The target is the HXTX phosphoesterase from Dyadobacter.

Target sequence: MEQTHFSQDEPARDPLVATLLITPAAQDYFDRLRQMHFPPERNYLNAHLTLFHALPDEPWIMEDIIKLAQDQPPFTVTALQVVSLGFGTAFKIGAPELPALHQTLQKHWSQYLTNQDRQKRNFHITVQNKVEPAAAKKLLAELSGSFEPFSFAVSGIRLWRYKGGPWEFLTTIPFQGSIPATEQTEL

Starting minibinder: MRLTLDELDRVARRVYKEYIEENGGNIADSESLSAEIISEVYYEYGEDMDDDYFYDFMFDILEELFQ

Modelled complex:
């Protein structure tokens, strides 16, 4: 594919954001924490698990994800710990399938990715942002004090367009891979 | 006015390096250092971006750098 898909003479195109589809129960849990702890005037979005920050807004992005999803089974991820970077609070999310999925698409799209999307992804779900450090430390302590790792399924990829404000939801692409070998043989 | 995400990435990494050098390479409280770095980058470059988008972007960078 030639690199003629981007125009650089006009305002930059709105990039696509790819997030992962999590279970309704996990979504509800993280959304409730956001509702409680995000400043209300800044809480435009539900909680999300980002896979890519800035993909080119091209139809072949969605086409490639659809092809990958045909063979990707849903998988389990784990909330491993609560973390803070001083401006907010997030849950670190882990599973071997997360870097594997990310790396597969990274390699496929390498020449079209931003520097950040070419790096290793530190998967997380943010529940509080843009607060004073004291508020972030307080929430970190509260959540960490009773924290036990918990798991939930990832079952697809959601696409959004970043428009400088609230993200524009485009579609959900469910994972459709079968798991007969996993359930029957585990080999 | 507008920065590409690659320009923002370079700026964030430069600010991190400068701040570490000013602190002699000593990181006693990475959460406080992260807050200072993010405030500087946000003030100069991030105010025109969605808060979730900017902070999600910075989270990944700083997690990488503080490892």
């Amino acid at each position: 594919m030639e690199q003629t898909h981007f125009s650089q003479d006009e305002p930059a195109r709105d990039p696509l954001v790819a997030t992962l589809l999590i279970t309704p129960a996990a979504q509800d849990y993280f959304d409730r924490l956001r509702q409680m702890h995000f400043p209300p005037e800044r809480n435009y979005l539900n909680a999300h698990l980002t896979l890519f920050h800035a993909l080119p807004d091209e139809p072949w992005i969605m086409e490639d994800i659809i092809k990958l999803a045909q063979d990707q089974p849903p998988f389990t991820v784990t909330a491993l710990q609560v973390v803070s970077l001083g401006f907010g609070t997030a849950f670190k999310i882990g599973a071997p399938e997360l870097p594997a999925l990310h790396q597969t698409l990274q390699k496929h799209w390498s020449q079209y990715l931003t520097n950040q999307d070419r790096q290793k992804r530190n998967f997380h779900i943010t529940v509080q942002n843009k607060v004073e450090p004291a508020a972030a430390k307080k929430l970190l302590a509260e959540l960490s004090g009773s924290f036990e790792p918990f798991s939930f399924a990832v079952s697809g990829i959601r696409l959004w367009r970043y428009k400088g404000g609230p993200w524009e939801f485009l579609t959900t692409i469910p994972f459709q891979g079968s798991i007969p070998a996993t359930e029957q043989t585990e080999l | 006015m507008r920065l590409t995400l690659d320009e923002l990435d370079r700026v964030a990494r430069r600010v991190y390096k400068e701040y570490i050098e000013e602190n002699g390479g000593n990181i006693a409280d990475s959460e406080s250092l992260s807050a200072e770095i993010i405030s500087e980058v946000y003030y100069e470059y991030g105010e025109d971006m969605d808060d979730d988008y900017f902070y999600d972007f910075m989270f990944d960078i700083l997690e990488e750098l503080f490892q």

All structures and binding effects here were computed rather than measured, so they may be mistaken.

The first variant put leucine in place of the binder's Tyr42, tyrosine in place of Asp56 and isoleucine in place of Phe57. On the target, Tyr42 had hydrogen bonded to Lys130, Asp56 had bonded to Thr50 and His124, and Phe57 had rested against His53 and Gln116. Computed binding went down. The variant had no reliable modelled placement, so the cause was unclear, and the starting design remained the parent, the one on which further changes were made.

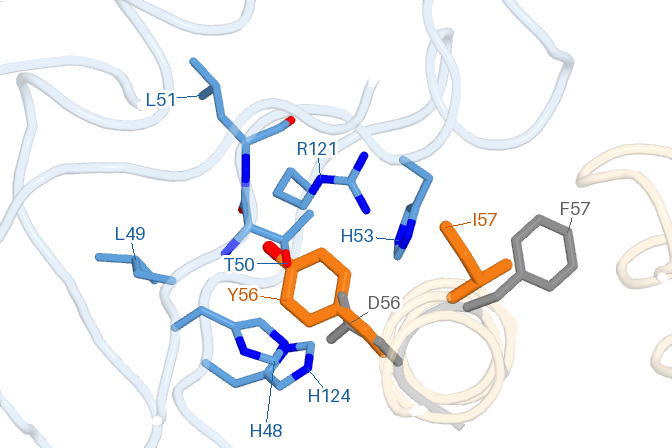
Tyrosine in place of Asp56 and isoleucine in place of Phe57, overlaid on the parent's pose near target Thr50, His53 and His124, with old side chains gray, new ones orange and target residues blue. Throughout, dashed lines are the polar contacts of just the one model drawn; the text counts only contacts that most of the models share.

Next came phenylalanine in place of Glu31, asparagine in place of Asp60 and valine in place of Ile61. Glu31 had touched target Ser84, Asp60 had a hydrogen bond to target His53 and a salt bridge to Arg121, and Ile61 had grazed target Gln116. This variant was predicted to bind more weakly. Without a dependable structure, no single change could be blamed.

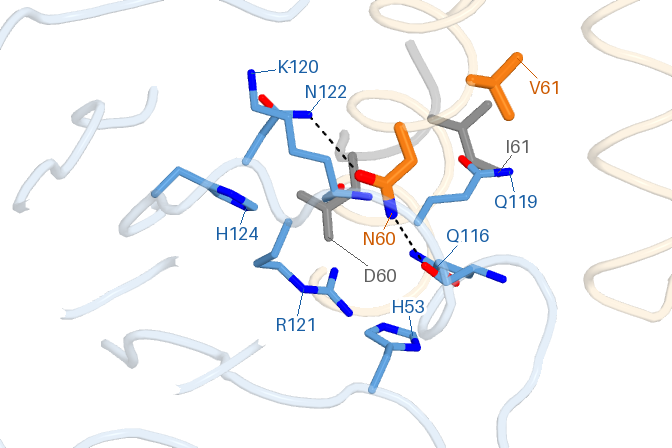
Asparagine in place of Asp60 and valine in place of Ile61, near target His53, Gln116 and Arg121.

Asparagine in place of Glu64 altered a residue on the binder's third helix that had only brushed target Gln119 and Asn122. The change was expected to enhance affinity. Asn64 hydrogen bonded to target Asn122 and the backbone of Lys120, suggesting that a shorter, neutral amide, able to both donate and accept hydrogen bonds, suited this loop. This variant became the parent.

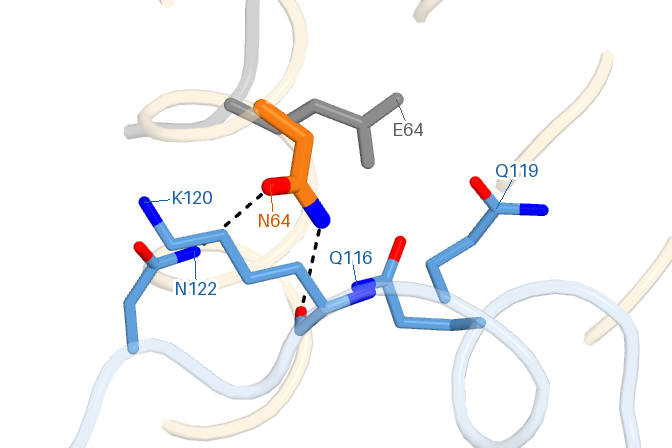
Asparagine in place of Glu64, beside target Gln119, Lys120 and Asn122.

On the same helix, asparagine in place of Asp60 was paired with phenylalanine in place of Glu63. The two acids had formed salt bridges with target Arg121 and Lys92, respectively, and both had contacted Asn122. The pair was predicted to stabilize the complex. Asn60 hydrogen bonded to target Gln116, Asn122 and the backbone of Lys120, while Phe63 lay against target Leu85 and Asn122. Hydrogen bonding along the loop and added nonpolar contact may have outweighed the lost charge pairs. Both changes were carried forward.

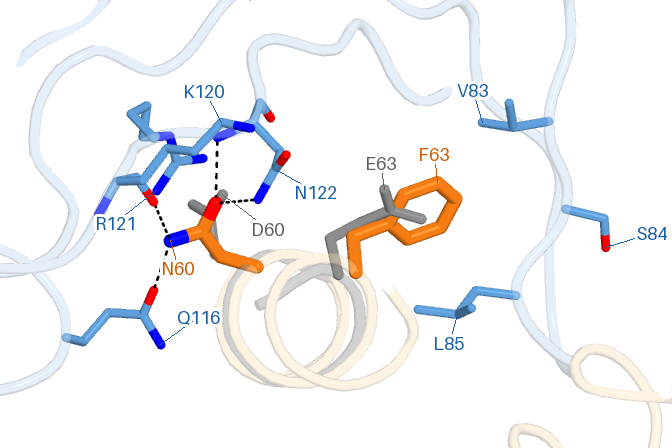
Asparagine in place of Asp60 and phenylalanine in place of Glu63, with target Leu85, Gln116, Lys120 and Asn122.

Another variant had tyrosine in place of Ile38, aspartate in place of Glu47 and isoleucine in place of Phe57. Ile38 had leaned on target Phe87 and Phe57 on target His53 and Gln116, while Glu47, in a loop, had no lasting partner. The combination was predicted to diminish binding. Tyr38 added a hydrogen bond to target Asn129, but Ile57 lost Gln116 and the binder's Asp9 lost its bond to target Asn115. Those losses may have mattered, though the changes' effects could not be separated.

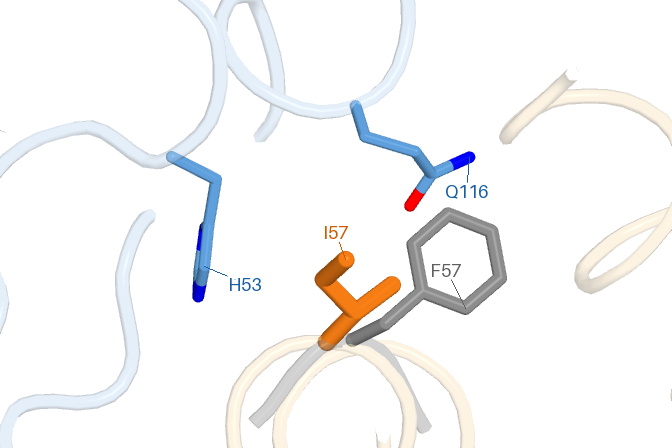
Isoleucine in place of Phe57, next to target His53 and Gln116.

Tyrosine in place of Ile38 was then tried alone, where the binder's second helix met target Phe87. Computed binding fell sharply. Tyr38 still touched Phe87, but the binder's Glu31 and Tyr42 no longer packed against target Ser84 and Lys130, respectively. In this parent, the larger ring may have disturbed how the helix sat.

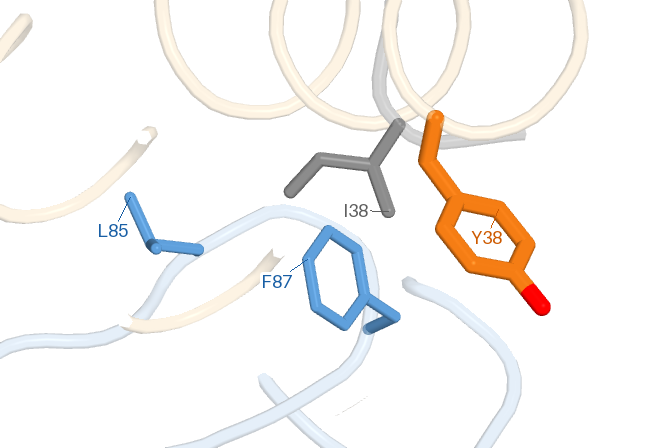
Tyrosine in place of Ile38, by target Leu85 and Phe87.

The following variant combined tyrosine in place of Ile38 with phenylalanine in place of Tyr55 and aspartate in place of Gln67. On the target, Ile38 had contacted Phe87, Tyr55 had contacted Asn129, and Gln67 had hydrogen bonded to Lys120. It was predicted to bind more tightly. Tyr38 now spread across target Leu85, Gly86 and Phe87, Phe55 settled against Leu85, Gly88, Thr126 and Asn129, and Asp67 formed a salt bridge with Lys120. Removing the hydroxyl at position 55 may have let the two rings share this largely nonpolar patch, although the new charge pair could also have contributed. All three changes passed into the new parent.

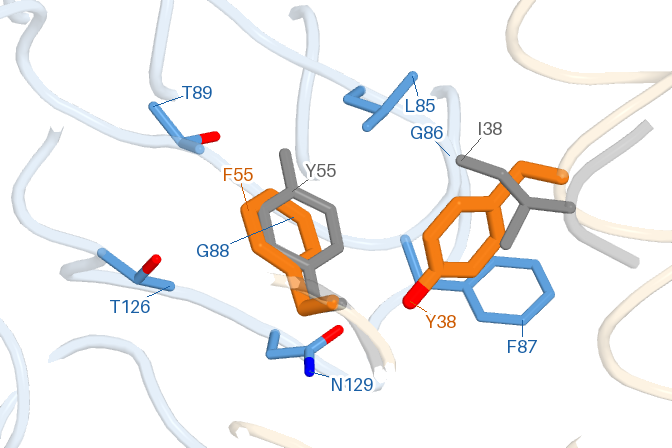
Phenylalanine in place of Tyr55 and tyrosine in place of Ile38, with target Leu85, Phe87, Thr126 and Asn129.

Tyrosine in place of Ala35 enlarged a side chain that had scarcely reached target Gly86. Computed binding was essentially unchanged. The ring covered target Gly86, Phe87 and Pro133, but the binder's Asp51 lost a salt bridge and its Asn60 lost hydrogen bonds, perhaps cancelling the gain. The parent kept its alanine.

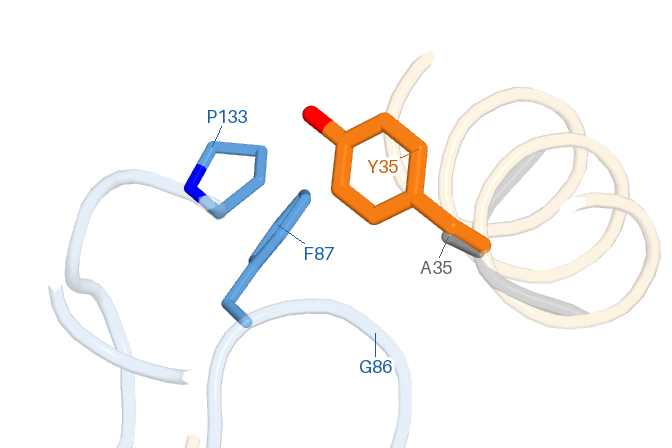
Tyrosine in place of Ala35, near target Gly86, Phe87 and Pro133.

On the binder's first helix, phenylalanine went in place of Asp9, which had sat against target Asn115. This was expected to reduce affinity greatly. Phe9 found no consistent partner, the binder's Leu5 left target His53 and Thr114, and its Asp6 lost a bond to the backbone of Asn115. A bulky nonpolar ring seemed a poor match for this polar edge of the target.

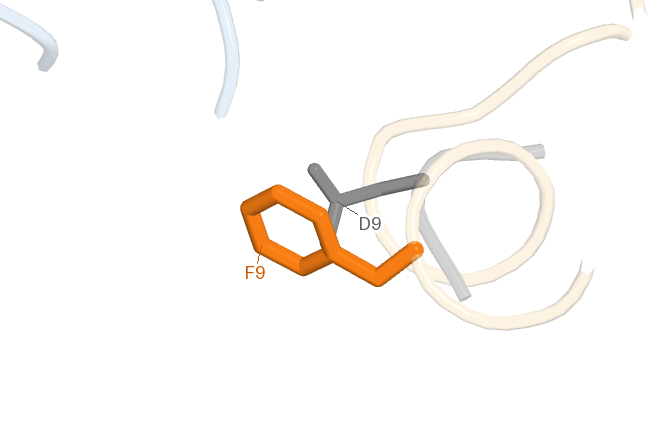
Phenylalanine in place of Asp9, with the parent overlaid on the variant's pose.

Isoleucine in place of Phe57 was also tested by itself. The phenylalanine had lain against target His53 and Gln116, its backbone hydrogen bonding to the latter. The variant was predicted to bind much more weakly. Ile57 touched both residues but lacked that bond, and the binder's Leu5 and Tyr53 each lost a contact with target His53. A flat ring probably supported the cluster around that histidine better than a branched side chain did.

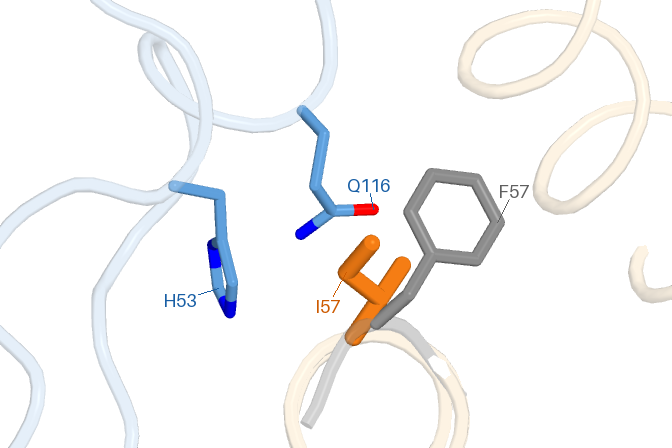
Isoleucine in place of Phe57, with target His53 and Gln116.

Histidine in place of Leu5 was accompanied by phenylalanine in place of Asp9 and tyrosine in place of Ala35. On the target, Leu5 had touched His53 and Thr114, Asp9 had touched Asn115, and Ala35 had skimmed Gly86. Together they were predicted to destabilize the complex substantially. His5 moved to target Ala54, Phe9 met Asn115 and Gln119, and Tyr35 again reached Gly86, Phe87 and Pro133. Given its effect alone, Phe9 was a likely cause, leaving the role of His5 uncertain.

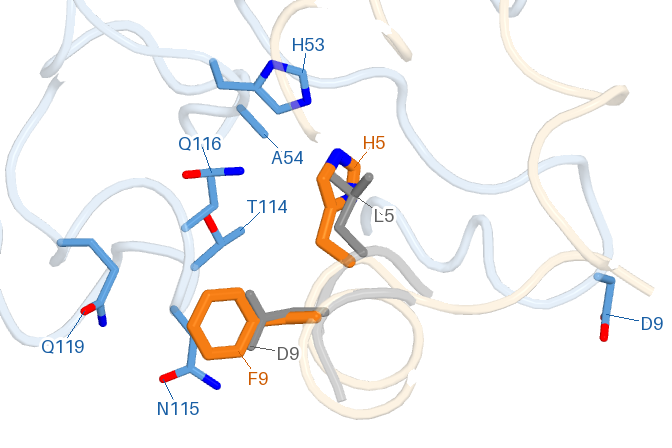
Histidine in place of Leu5 and phenylalanine in place of the binder's Asp9, near target His53, Ala54, Asn115 and Gln119.

Phenylalanine in place of Asp9 was next joined by isoleucine in place of Tyr53. Asp9 had bordered target Asn115, while Tyr53 had nestled among target Val17, His53, Tyr162 and Trp167 and hydrogen bonded with His53. Computed binding dropped steeply. Ile53 retained only Tyr162, and Phe9 made no stable contact. Isoleucine probably could not fill the tyrosine's pocket, but Phe9 had been costly even alone.

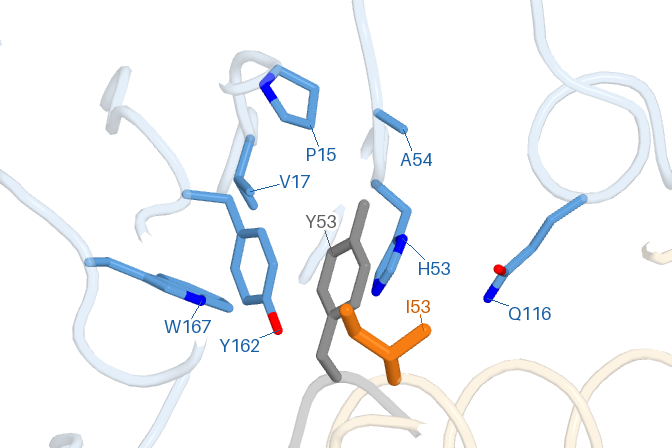
Isoleucine in place of the binder's Tyr53, among target Val17, His53, Tyr162 and Trp167.

A further variant carried phenylalanine in place of Asp9, leucine in place of Ile20 and isoleucine in place of Phe57. Asp9 had met target Asn115 and Phe57 had met target His53 and Gln116, whereas Ile20 had no regular contact. The set was predicted to diminish binding markedly. Phe9 reached target Gln119 and Leu20 stayed out of contact, while Ile57 again lacked the backbone bond to Gln116. The result fitted the separate penalties at positions 9 and 57.

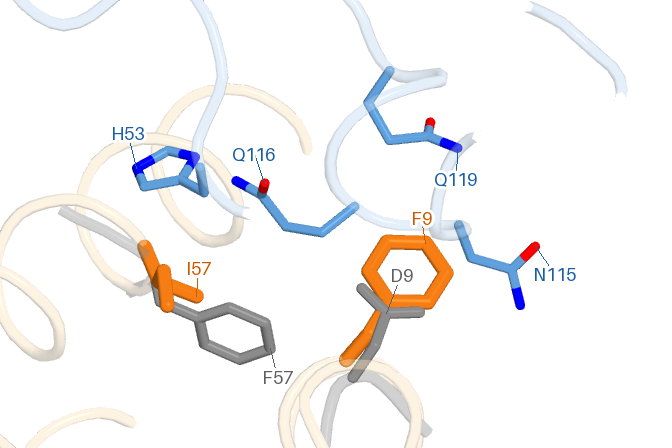
Isoleucine in place of Phe57 and phenylalanine in place of Asp9, with target His53, Asn115, Gln116 and Gln119.

Tyrosine in place of Arg13 came with glutamate in place of Asp56. Arg13 had only grazed target Gln119, but Asp56 had been tucked against target Thr50, His53 and His124, with a hydrogen bond to His124 and a salt bridge to Arg121. These changes were expected to reduce affinity considerably. The binder shifted, with Tyr13 against target Asn115 and Gln119 and Glu56 making only glancing contacts. Glutamate may have been too long for the site despite its identical charge, though Tyr13 could also have driven the shift.

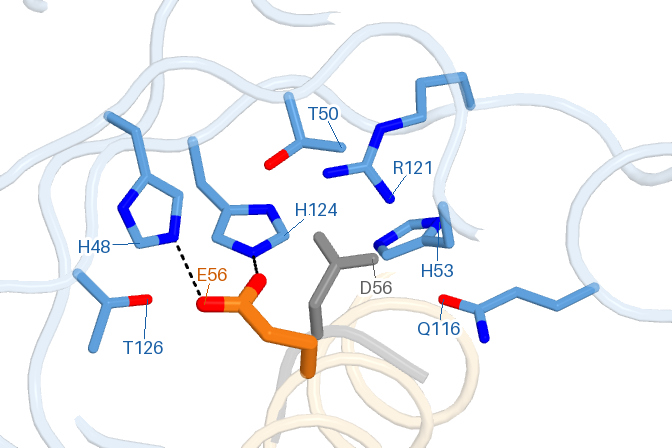
Glutamate in place of Asp56, near target Thr50, His53, Arg121 and His124.

Glutamate in place of Leu5, glutamine in place of Arg13 and lysine in place of Asp51 were tried together. On the target, Leu5 had rested on His53 and Thr114, Arg13 had brushed Gln119, and Asp51 had formed salt bridges with Arg42 and Lys130. The variant was predicted to bind far more weakly. No trustworthy arrangement emerged, so repulsion between Lys51 and those positively charged target residues was only a plausible guess.

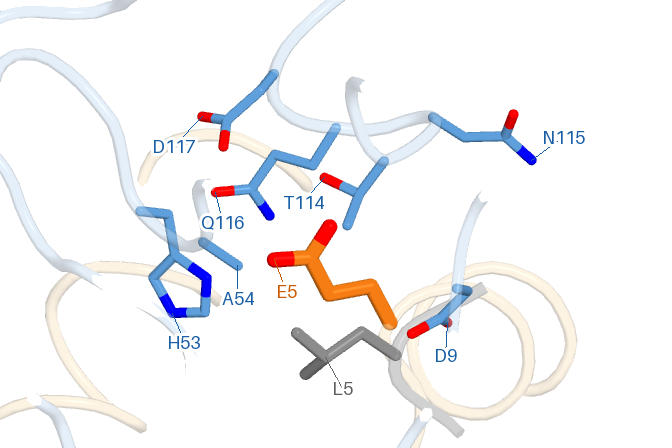
Glutamate in place of Leu5, overlaid on the parent's pose near target His53, Thr114 and Asn115.

Another combination put asparagine in place of Asp50, alanine in place of Asp51 and tyrosine in place of Phe55. Asp50 had hydrogen bonded to target Tyr162 and Trp167, Asp51 had paired with target Arg42 and Lys130, and Phe55 had occupied the patch beside target Leu85. Computed binding went down a long way. Asn50 traded its bond with Trp167 for one to the backbone of target Gly165, Ala51 could form no salt bridges, and Tyr55 exchanged target Leu85 for Phe87 as the binder's second helix lost contacts. Both the missing charges and the restored hydroxyl may have contributed.

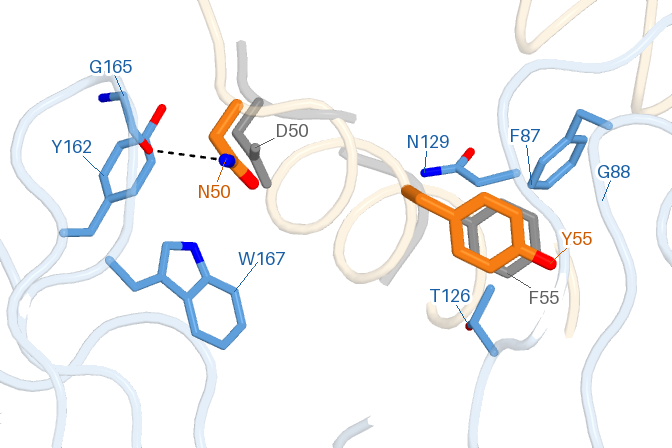
Tyrosine in place of Phe55 and asparagine in place of Asp50, with target Phe87, Asn129, Tyr162 and Gly165.

Tyrosine in place of Leu5 was combined with phenylalanine in place of Tyr42 and arginine in place of Phe63. On the target, Leu5 had contacted His53 and Thr114, Tyr42 had touched Phe87 and hydrogen bonded to Lys130, and Phe63 had lain against Val83, Lys92 and Asn122. The changes were predicted to destabilize the complex severely. The modelled placement was too uncertain to explain why, although phenylalanine lacks the hydroxyl to bond with Lys130 and arginine might repel Lys92.

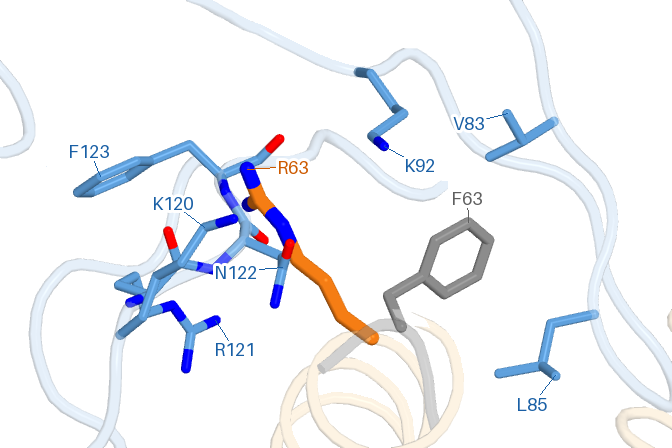
Arginine in place of Phe63, overlaid on the parent's pose near target Val83, Lys92 and Asn122.

The best design overall was therefore the seventh variant, which differed from the start by carrying Tyr38, Phe55, Asn60, Phe63, Asn64 and Asp67. Its interface was modelled with confidence, and it was predicted to bind far more tightly than the starting minibinder.

Final sequence: MRLTLDELDRVARRVYKEYIEENGGNIADSESLSAEIYSEVYYEYGEDMDDDYFFDFMFNILFNLFD

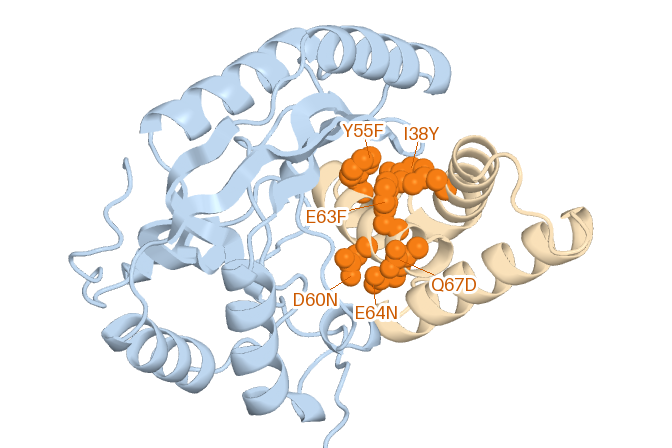
The whole final complex, with the target pale blue, the binder pale orange and the side chains that differ from the start as orange spheres.

For this target, the predictions favored a binder whose third helix carried most of the interface. Aromatic rings suited binder positions 53 and 57, around target His53. Phenylalanine at 55 and 63 and tyrosine at 38 and 42 covered the target's stretch from Val83 to Gly88, although Tyr38 was favored only in the company of Phe55 and Asp67. Asparagine at 60 and 64 matched the target loop around Lys120 and Asn122, with Asn64 the only gain isolated by a single change. Aspartates at 51, 52, 56 and 67 met the target's arginines and lysines, while the binder's Leu5 and Asp9 held the edge near target Thr114 and Asn115.

The predictions argued most clearly against phenylalanine at binder position 9, isoleucine at 57 and tyrosine at 38 introduced alone. Removing or reversing the charge at 51, losing the ring at 53, lengthening the acid at 56 and placing arginine at 63 also looked unfavorable, though each was seen only alongside other changes. Extra contact was not enough in itself, as tyrosine at 35 showed: a new side chain had to be weighed against what the rest of the binder gave up.